Designing a helical minibinder for an IclR family regulator

How does a small protein grip a surface where oily and charged side chains lie side by side? Covering nonpolar groups releases water favorably, but covering a charge is costly unless it gains a partner. That was the problem posed by this site on an IclR family transcriptional regulator from Actinomycetes. The structures and binding effects described here all came from prediction, and none was measured.

The target sequence: MTSKVVAILDAFSADTPRLSLQGLAERTGLPQSTTYRLASELVEWGGLERGAGGYQIGMRLWEIGELARRGEQLRDIALPFMQDLYDATHENVHLAVLDGREALYIEKISGRRSARVVTRRGGRLPLHATGVGRALLAYAPHDFIADILSNDLKRFTPHTVVAPALLRRKLAEVRRTGLAFAFEEMSLGSVSVAAPILSGPDTAVAALAVVVRSSRKDVQRLAPAVRATANSLSRILQQPNLTLAPPTNGQPARRRRASPSLVG

The starting binder: SPYAGLIAWARLVLERNKPMFRELMKLLGTEEEVEEFARRKGENLHRRYMKVKGDYFTEEEKREMLEVAIREARKFNRKLWEEAR

Computed backbone of the complex, before any changes:
């Protein structure tokens, strides 16, 4: 079955971006009934689209293919989700990754009424005093966490948490709830809520946050939306690549289970 | 329908991210805000689809497809709004 699916996908090319059912069957050498059944499953999944001229490659395969591009792709994948979050909140939306000992901000969306944030794309902030930093740090290796917490941590405001025991409790809370808060820790009047974007159960590849100049109650109201948006991104990044190796000369593939079936 | 691909894809995206959209919609306080969010969501879906598939359509078809994407977003929002009652 897997090799037949690969054959169907391989039938498409720049010269033949659309194929009828008959064209697919001819190119693959599969019976029409088999081709129809597999193509229908691929359409239901979104890997193929059915149009007036037959079948063509669907948006789902393009989305999966984007995962193969290097790090700029995380920003590009996240941007529509960041936009949806901005459209619902009208607050600063930030995307950051762990780089060295800092949170590296790789994208932001802001509006006229959003809190002014000095950090721009490419800016860096400390891990211990930011929501995104705490979300990233909570999923870092234990020895890295210990190293970060064992150094003198800078106090930026009277509210900056620098005590290692308190920070460890906050990191544990991030793992339990999926949420990291920072209340006026980089500057007075600045409050943020962040959620990790996970590539696996113990690995964060990024953190998504909203930053406000509002009360604690305002940021708490936004927290479920931030977490749900991060979870949607996590699901995209955890989906296996459908691109399968072509059948080898009779050797069984050492593949894991196929992608879990997703709600369409 | 010549727009079946967009419709099918939009529905897949909306359903796959239903928990996210449910939470986002809780932040909206009025029917006007819900309508504006649906419009922007449709514009977002349309932009994403046209980035990949735009070469297959005329400018007139692209304009018609924007309305299709907005309609799909509105239908989805109404469904979520009714489920929350």
């Amino acid at each position: 079955m897997t090799s037949k699916v690969v054959a169907i996908l391989d039938a498409f090319s720049a010269d033949t971006p659309r194929l009828s059912l008959q064209g697919l069957a001819e190119r693959t050498g599969l019976p029409q009934s088999t081709t129809y059944r597999l193509a229908s499953e691929l359409v239901e999944w979104g890997g193929l689209e059915r149009g007036a001229g037959g079948y063509q490659i669907g948006m789902r395969l393009w989305e999966i293919g984007e995962l193969a591009r290097r790090g700029e792709q995380l920003r590009d994948i996240a941007l529509p989700f960041m936009q949806d979050l901005y459209d619902a909140t009208h607050e600063n939306v930030h995307l950051a990754v762990l780089d060295g000992r800092e949170a590296l901000y790789i994208e932001k969306i802001s509006g006229r009424r959003s809190a002014r944030v000095v950090t721009r794309r490419g800016g860096r902030l400390p891990l211990h005093a930011t929501g995104v930093g705490r979300a990233l740090l909570a999923y870092a290796p234990h020895d890295f966490i210990a190293d970060i917490l064992s150094n003198d941590l800078k106090r930026f405001t009277p509210h900056t948490v620098v005590a290692p025991a308190l920070l460890r409790r906050k990191l544990a809370e991030v793992r339990r709830t999926g949420l990291a808060f920072a209340f006026e820790e980089m500057s007075l009047g600045s409050v943020s809520v962040a959620a990790p974007i996970l590539s696996g159960p113990d690995t964060a590849v990024a953190a998504l946050a909203v930053v406000v100049r509002s009360s604690r109650k305002d940021v708490q109201r936004l927290a479920p939306a931030v977490r749900a948006t991060a979870n949607s991104l996590s699901r995209i990044l955890q989906q296996p690549n459908l691109t399968l190796a072509p059948p080898t000369n009779g050797q069984p593939a050492r593949r894991r289970r196929a992608s879990p079936s997703l709600v369409g | 329908s010549p727009y079946a691909g967009l419709i099918a894809w939009a529905r897949l995206v909306l359903e796959r991210n239903k928990p996210m959209f449910r939470e986002l919609m809780k932040l909206l306080g009025t029917e006007e805000e819900v309508e504006e969010f649906a419009r922007r969501k449709g514009e977002n879906l349309h932009r994403r689809y046209m980035k990949v598939k735009g070469d297959y359509f005329t400018e007139e078809e692209k304009r018609e497809m924007l309305e299709v994407a907005i309609r799909e977003a509105r239908k989805f929002n109404r469904k979520l709004w009714e489920e929350a009652r």

In the starting model, the binder's first helix laid M20, F21, E23, L24 and L27 against target helices spanning roughly F81 to A88 and R221 to S232. Its second helix added F37, R40, N44 and R48 along target P80 to A88. Binder W9, Y49, V52 and K53 met a separate patch around target M59. Each step made one mutation in the running best, initially this design, and was judged against it.

Step 1. The mutation F37K was expected to hurt binding severely. In the binder's second helix, F37 had rested against target D87 and A88, whereas the lysine variant could not be placed reliably on the target. The nearby aspartate might have seemed a partner for lysine, but the ring's broad nonpolar face probably mattered more. The starting design remained the running best.

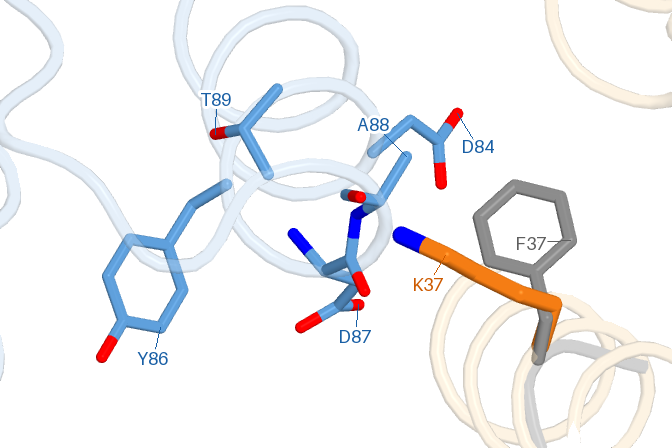
F37K laid onto the earlier pose near target D84, D87 and A88, with the old side chain gray, the new one orange and target residues blue. In every panel, a dashed line is a polar contact in that particular model; the text goes by what most predictions agree on, which may be fewer bonds.

Step 2. With W9F, in the first helix, predicted binding was essentially unchanged. Tryptophan had touched target M59 and hydrogen bonded to target E63. Phenylalanine, which lacks the ring NH, kept only the methionine contact, suggesting that the hydrogen bond was worth little in this arrangement. The mutation was not kept.

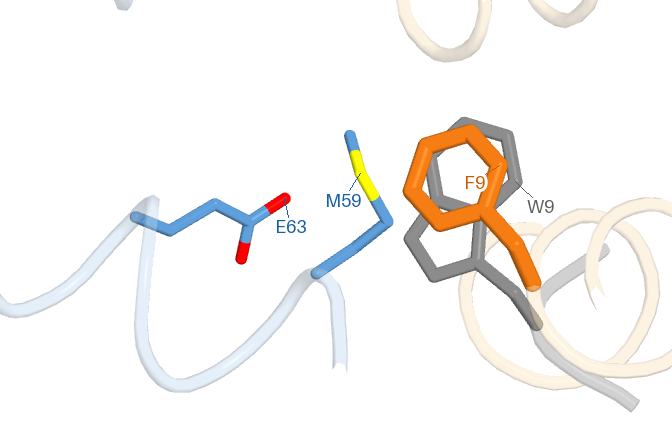
W9F beside target M59 and E63.

Step 3. L12T left predicted affinity about where it was. This first-helix leucine had only grazed target E44, W45 and G46, and the smaller, more polar threonine made no lasting contact. Elsewhere, binder R40 gained a salt bridge to target D87, and binder Y56 gained contacts with target R18 and Q56, without net benefit. Position 12 seemed peripheral, and leucine stayed.

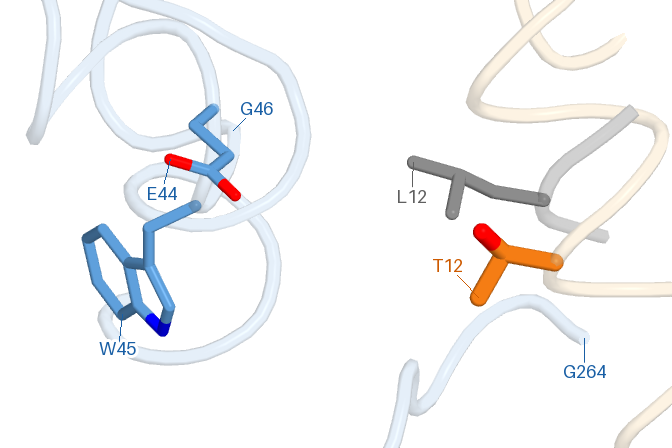
L12T near target E44, W45, G46 and G264.

Step 4. For L27D, the predicted effect was strongly negative. The first-helix leucine had leaned on target R221, L222 and A225; with aspartate, no trustworthy bound arrangement emerged. Despite the neighboring arginine, a short, charged side chain was probably a poor replacement on this largely hydrocarbon surface. The mutation was dropped.

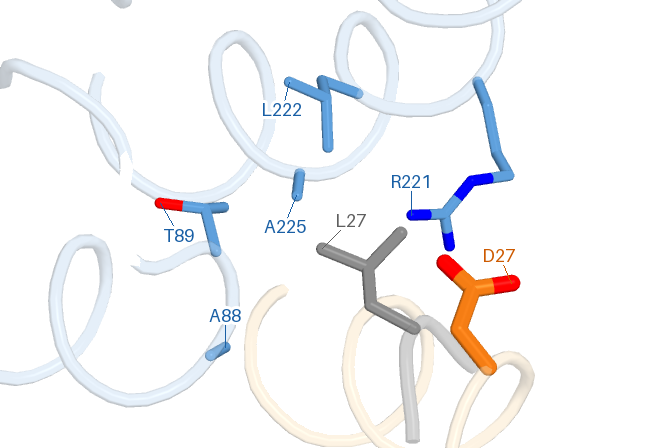
L27D laid onto the earlier pose near target R221, L222 and A225.

Step 5. R16K was expected to give a much weaker binder. From the first helix, arginine had hydrogen bonded to the backbone of target W45, despite lying near the like charge of target R60. Lysine held no persistent contact, and the binder moved, separating its W9 from target M59 and its F21 and N44 from target D84. Since both side chains are positive, arginine's reach and hydrogen-bonding geometry may have made the difference. Arginine was retained.

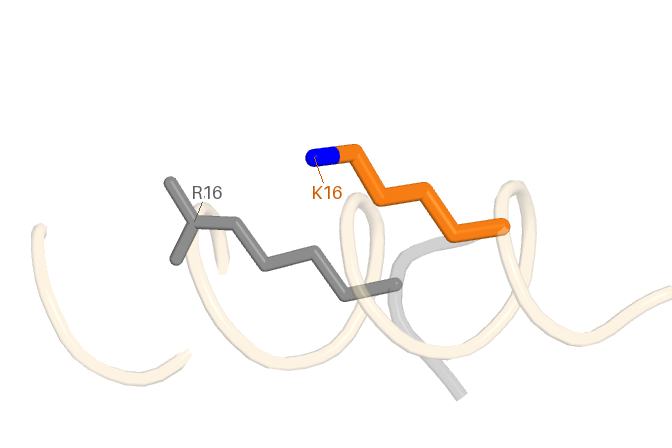
R16K, with the old binder laid onto the new pose and no target residue close enough to draw.

Step 6. L27K made predicted affinity far lower. Of leucine's target partners, lysine kept R221 but lost L222 and A225. Binder L24 picked up A225, while binder N44 lost its hydrogen bonds to target D84 and the P80 backbone. Lysine's flexible chain apparently could not replace a branched nonpolar group, and its charge may have clashed with R221. It was discarded.

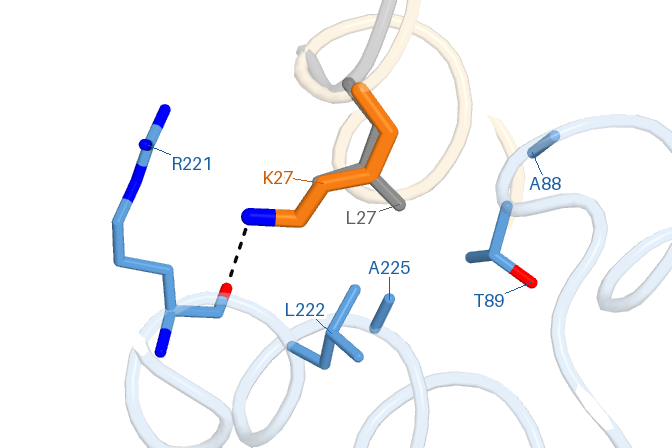
L27K beside target R221, L222 and A225.

Step 7. Predicted binding was sharply reduced by L27A. Alanine merely brushed target A88 and R221. Binder L28 and F37 gained contacts with target A88 and D84, respectively, but binder N44 and Y56 lost theirs with target P80 and R18. Because alanine carries no charge, the simplest reading of all three replacements was that position 27 needed leucine's nonpolar bulk. The starting design still stood.

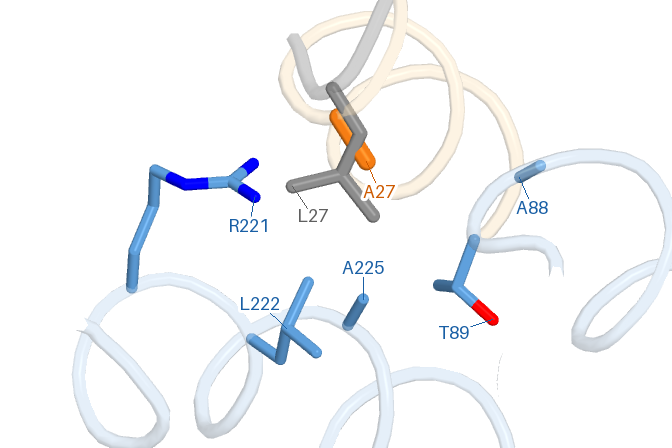
L27A near target A88, R221, L222 and A225.

Step 8. P2I was expected to help. Neither proline nor isoleucine, in the binder's N-terminal loop, touched the target consistently. Elsewhere, binder M20 and F37 gained contact with target D84, and binder L28 with target A88. Binder N17 and N44 lost hydrogen bonds to target S232 and the P80 backbone, and binder L27 left target A225. This mixed exchange did not explain the gain, which may have been indirect. The P2I design became the running best.

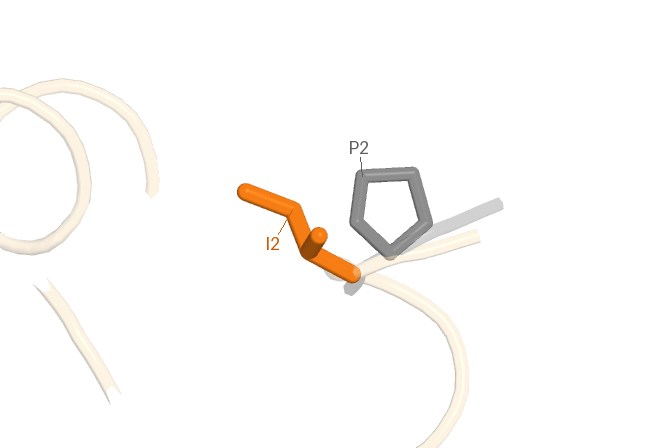
P2I, with the old binder laid onto the new pose and no target residue within drawing range.

Step 9. When W9F was added to the P2I design, predicted affinity was lower. Here tryptophan had no stable target partner, while phenylalanine reached target M59 and the binder shifted. Binder N17 and N44 recovered their lost hydrogen bonds, but binder M20 and F37 parted from target D84. The contacts offered no clear explanation, and tryptophan stayed.

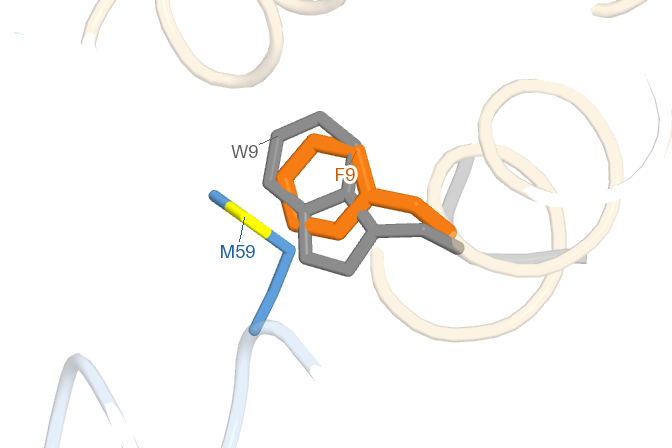
W9F near target M59, with the old binder laid onto the new pose.

Step 10. The predicted effect of R48K was negative, and large. Arginine in the second helix had lain against target P80, which lysine hardly reached. The binder repositioned, and its L27 regained target A225. Arginine's longer side chain and flat guanidinium group plausibly covered the proline ring better, so R48 was kept.

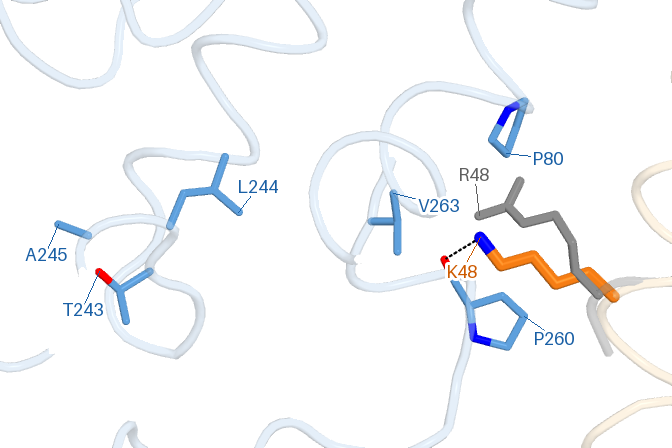
R48K with target P80, L244, P260 and V263 among the residues shown.

Step 11. With R40Y, the design was expected to be a far weaker binder. This second-helix arginine had both rested on target D87 and formed a salt bridge with it. Tyrosine preserved the contact but could not pair charges. As the binder shifted, its L28 lost target A88, and its F37 and K41 lost target D84. The acidic edge of the site seemed to prefer a positive partner, and the mutation was set aside.

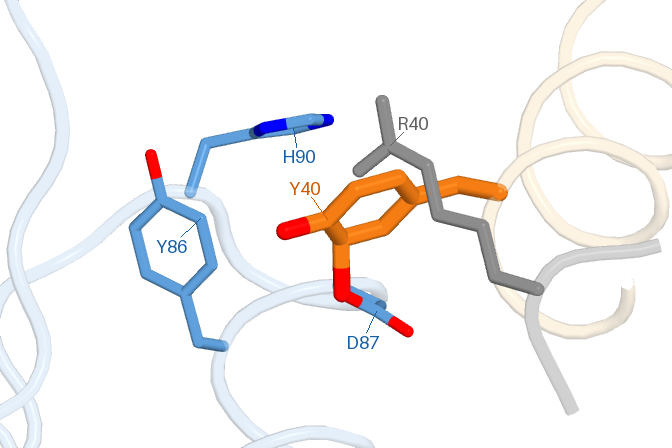
R40Y beside target Y86, D87 and H90.

Step 12. L24D greatly reduced predicted binding. Leucine, in the first helix, had nestled against target D84, L85 and A88, and the variant yielded no dependable model of the complex. Aspartate presumably removed nonpolar contact while forcing a negative charge next to D84. The P2I design remained the running best.

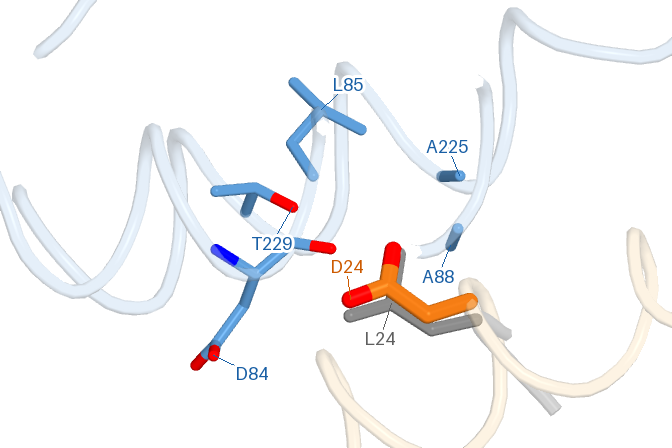
L24D laid onto the earlier pose near target D84, L85 and A88.

Step 13. K53Y improved predicted binding. In the running best, this second-helix lysine had no enduring target contact. Tyrosine hydrogen bonded to the backbone of target L244 and lay against P246, P247 and L262 in the target's C-terminal loop. The binder shifted, its W9 met target L244 and L262, and its N17 regained target S232, although its M20, F37 and K41 lost target D84. Tyrosine probably suited this loop by offering a ring to the prolines and leucine and a hydroxyl to the backbone. P2I/K53Y became the running best.

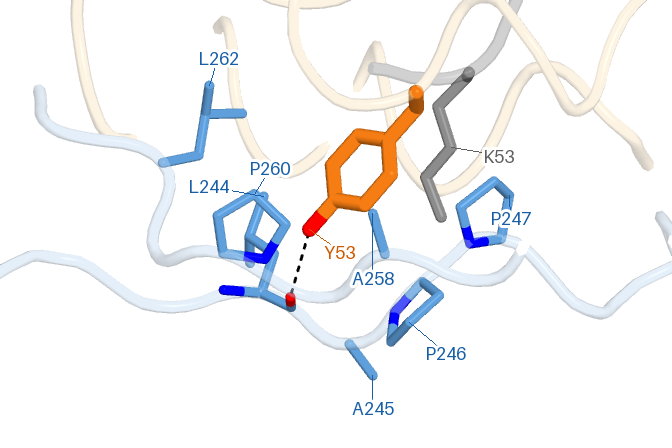
K53Y with target L244, P246, P247 and L262.

Step 14. On the P2I/K53Y background, W9F was expected to hurt. Tryptophan now touched target L244 and L262, whereas phenylalanine held neither. Binder N17 also lost its hydrogen bond to target S232, and binder Y49 lost target L262. The larger ring seemed necessary to reach the loop in this arrangement, although the same mutation had been neutral in the starting design. W9 was retained.

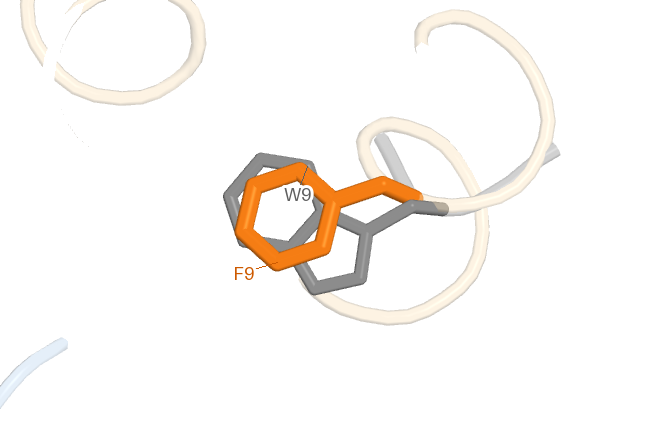
W9F, with the old binder laid onto the new pose and no target residue near enough to show.

Step 15. F57Y made no appreciable difference to predicted affinity. In the loop after the binder's second helix, either ring sat against target P247. The variant added a backbone-mediated hydrogen bond with target R254, but the shared ring contact apparently supplied what mattered. The mutation was not carried forward.

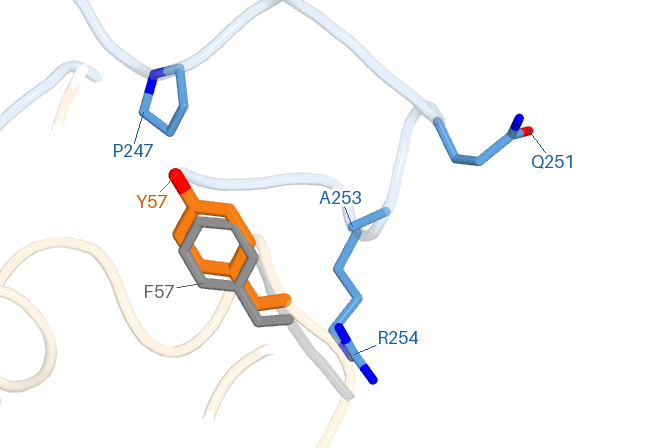
F57Y near target P247, Q251, A253 and R254.

The best design overall was P2I/K53Y, with a confidently modelled interface and a predicted affinity far higher than that of the starting binder.

Its sequence: SIYAGLIAWARLVLERNKPMFRELMKLLGTEEEVEEFARRKGENLHRRYMKVYGDYFTEEEKREMLEVAIREARKFNRKLWEEAR

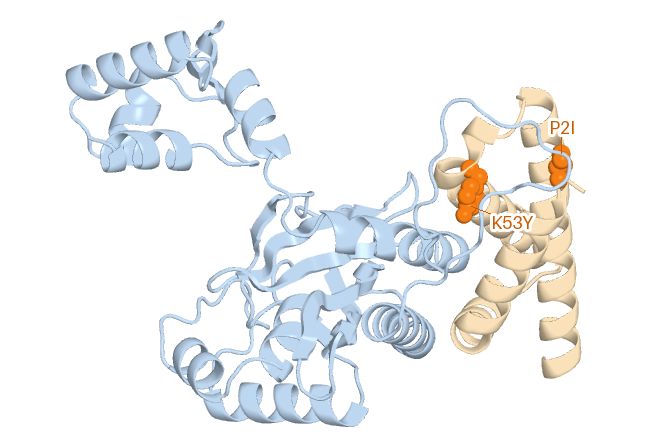
The final complex, with the target pale blue, the binder pale orange and side chains that differ from the start as orange spheres.

What, then, did this target want? On its helices, the predictions favored substantial nonpolar side chains: binder L24 against target L85 and A88, L27 against R221 and L222, and F37 against D87 and A88. Around these, they favored arginine at binder position 40, beside target D87, and at 48, over target P80. Binder N17, M20, F21, E23 and N44 also lined this surface, but were never varied.

At the target's C-terminal loop, the predictions favored aromatic rings, particularly binder Y53 and W9, while position 57 accepted phenylalanine or tyrosine. They also favored I2 and, in the starting design, R16, though neither contacted the target in the final model. They argued against putting charge at binder positions 24, 27 or 37, shrinking L27 or W9, replacing R40 with tyrosine, and treating lysine as interchangeable with arginine at 16 or 48.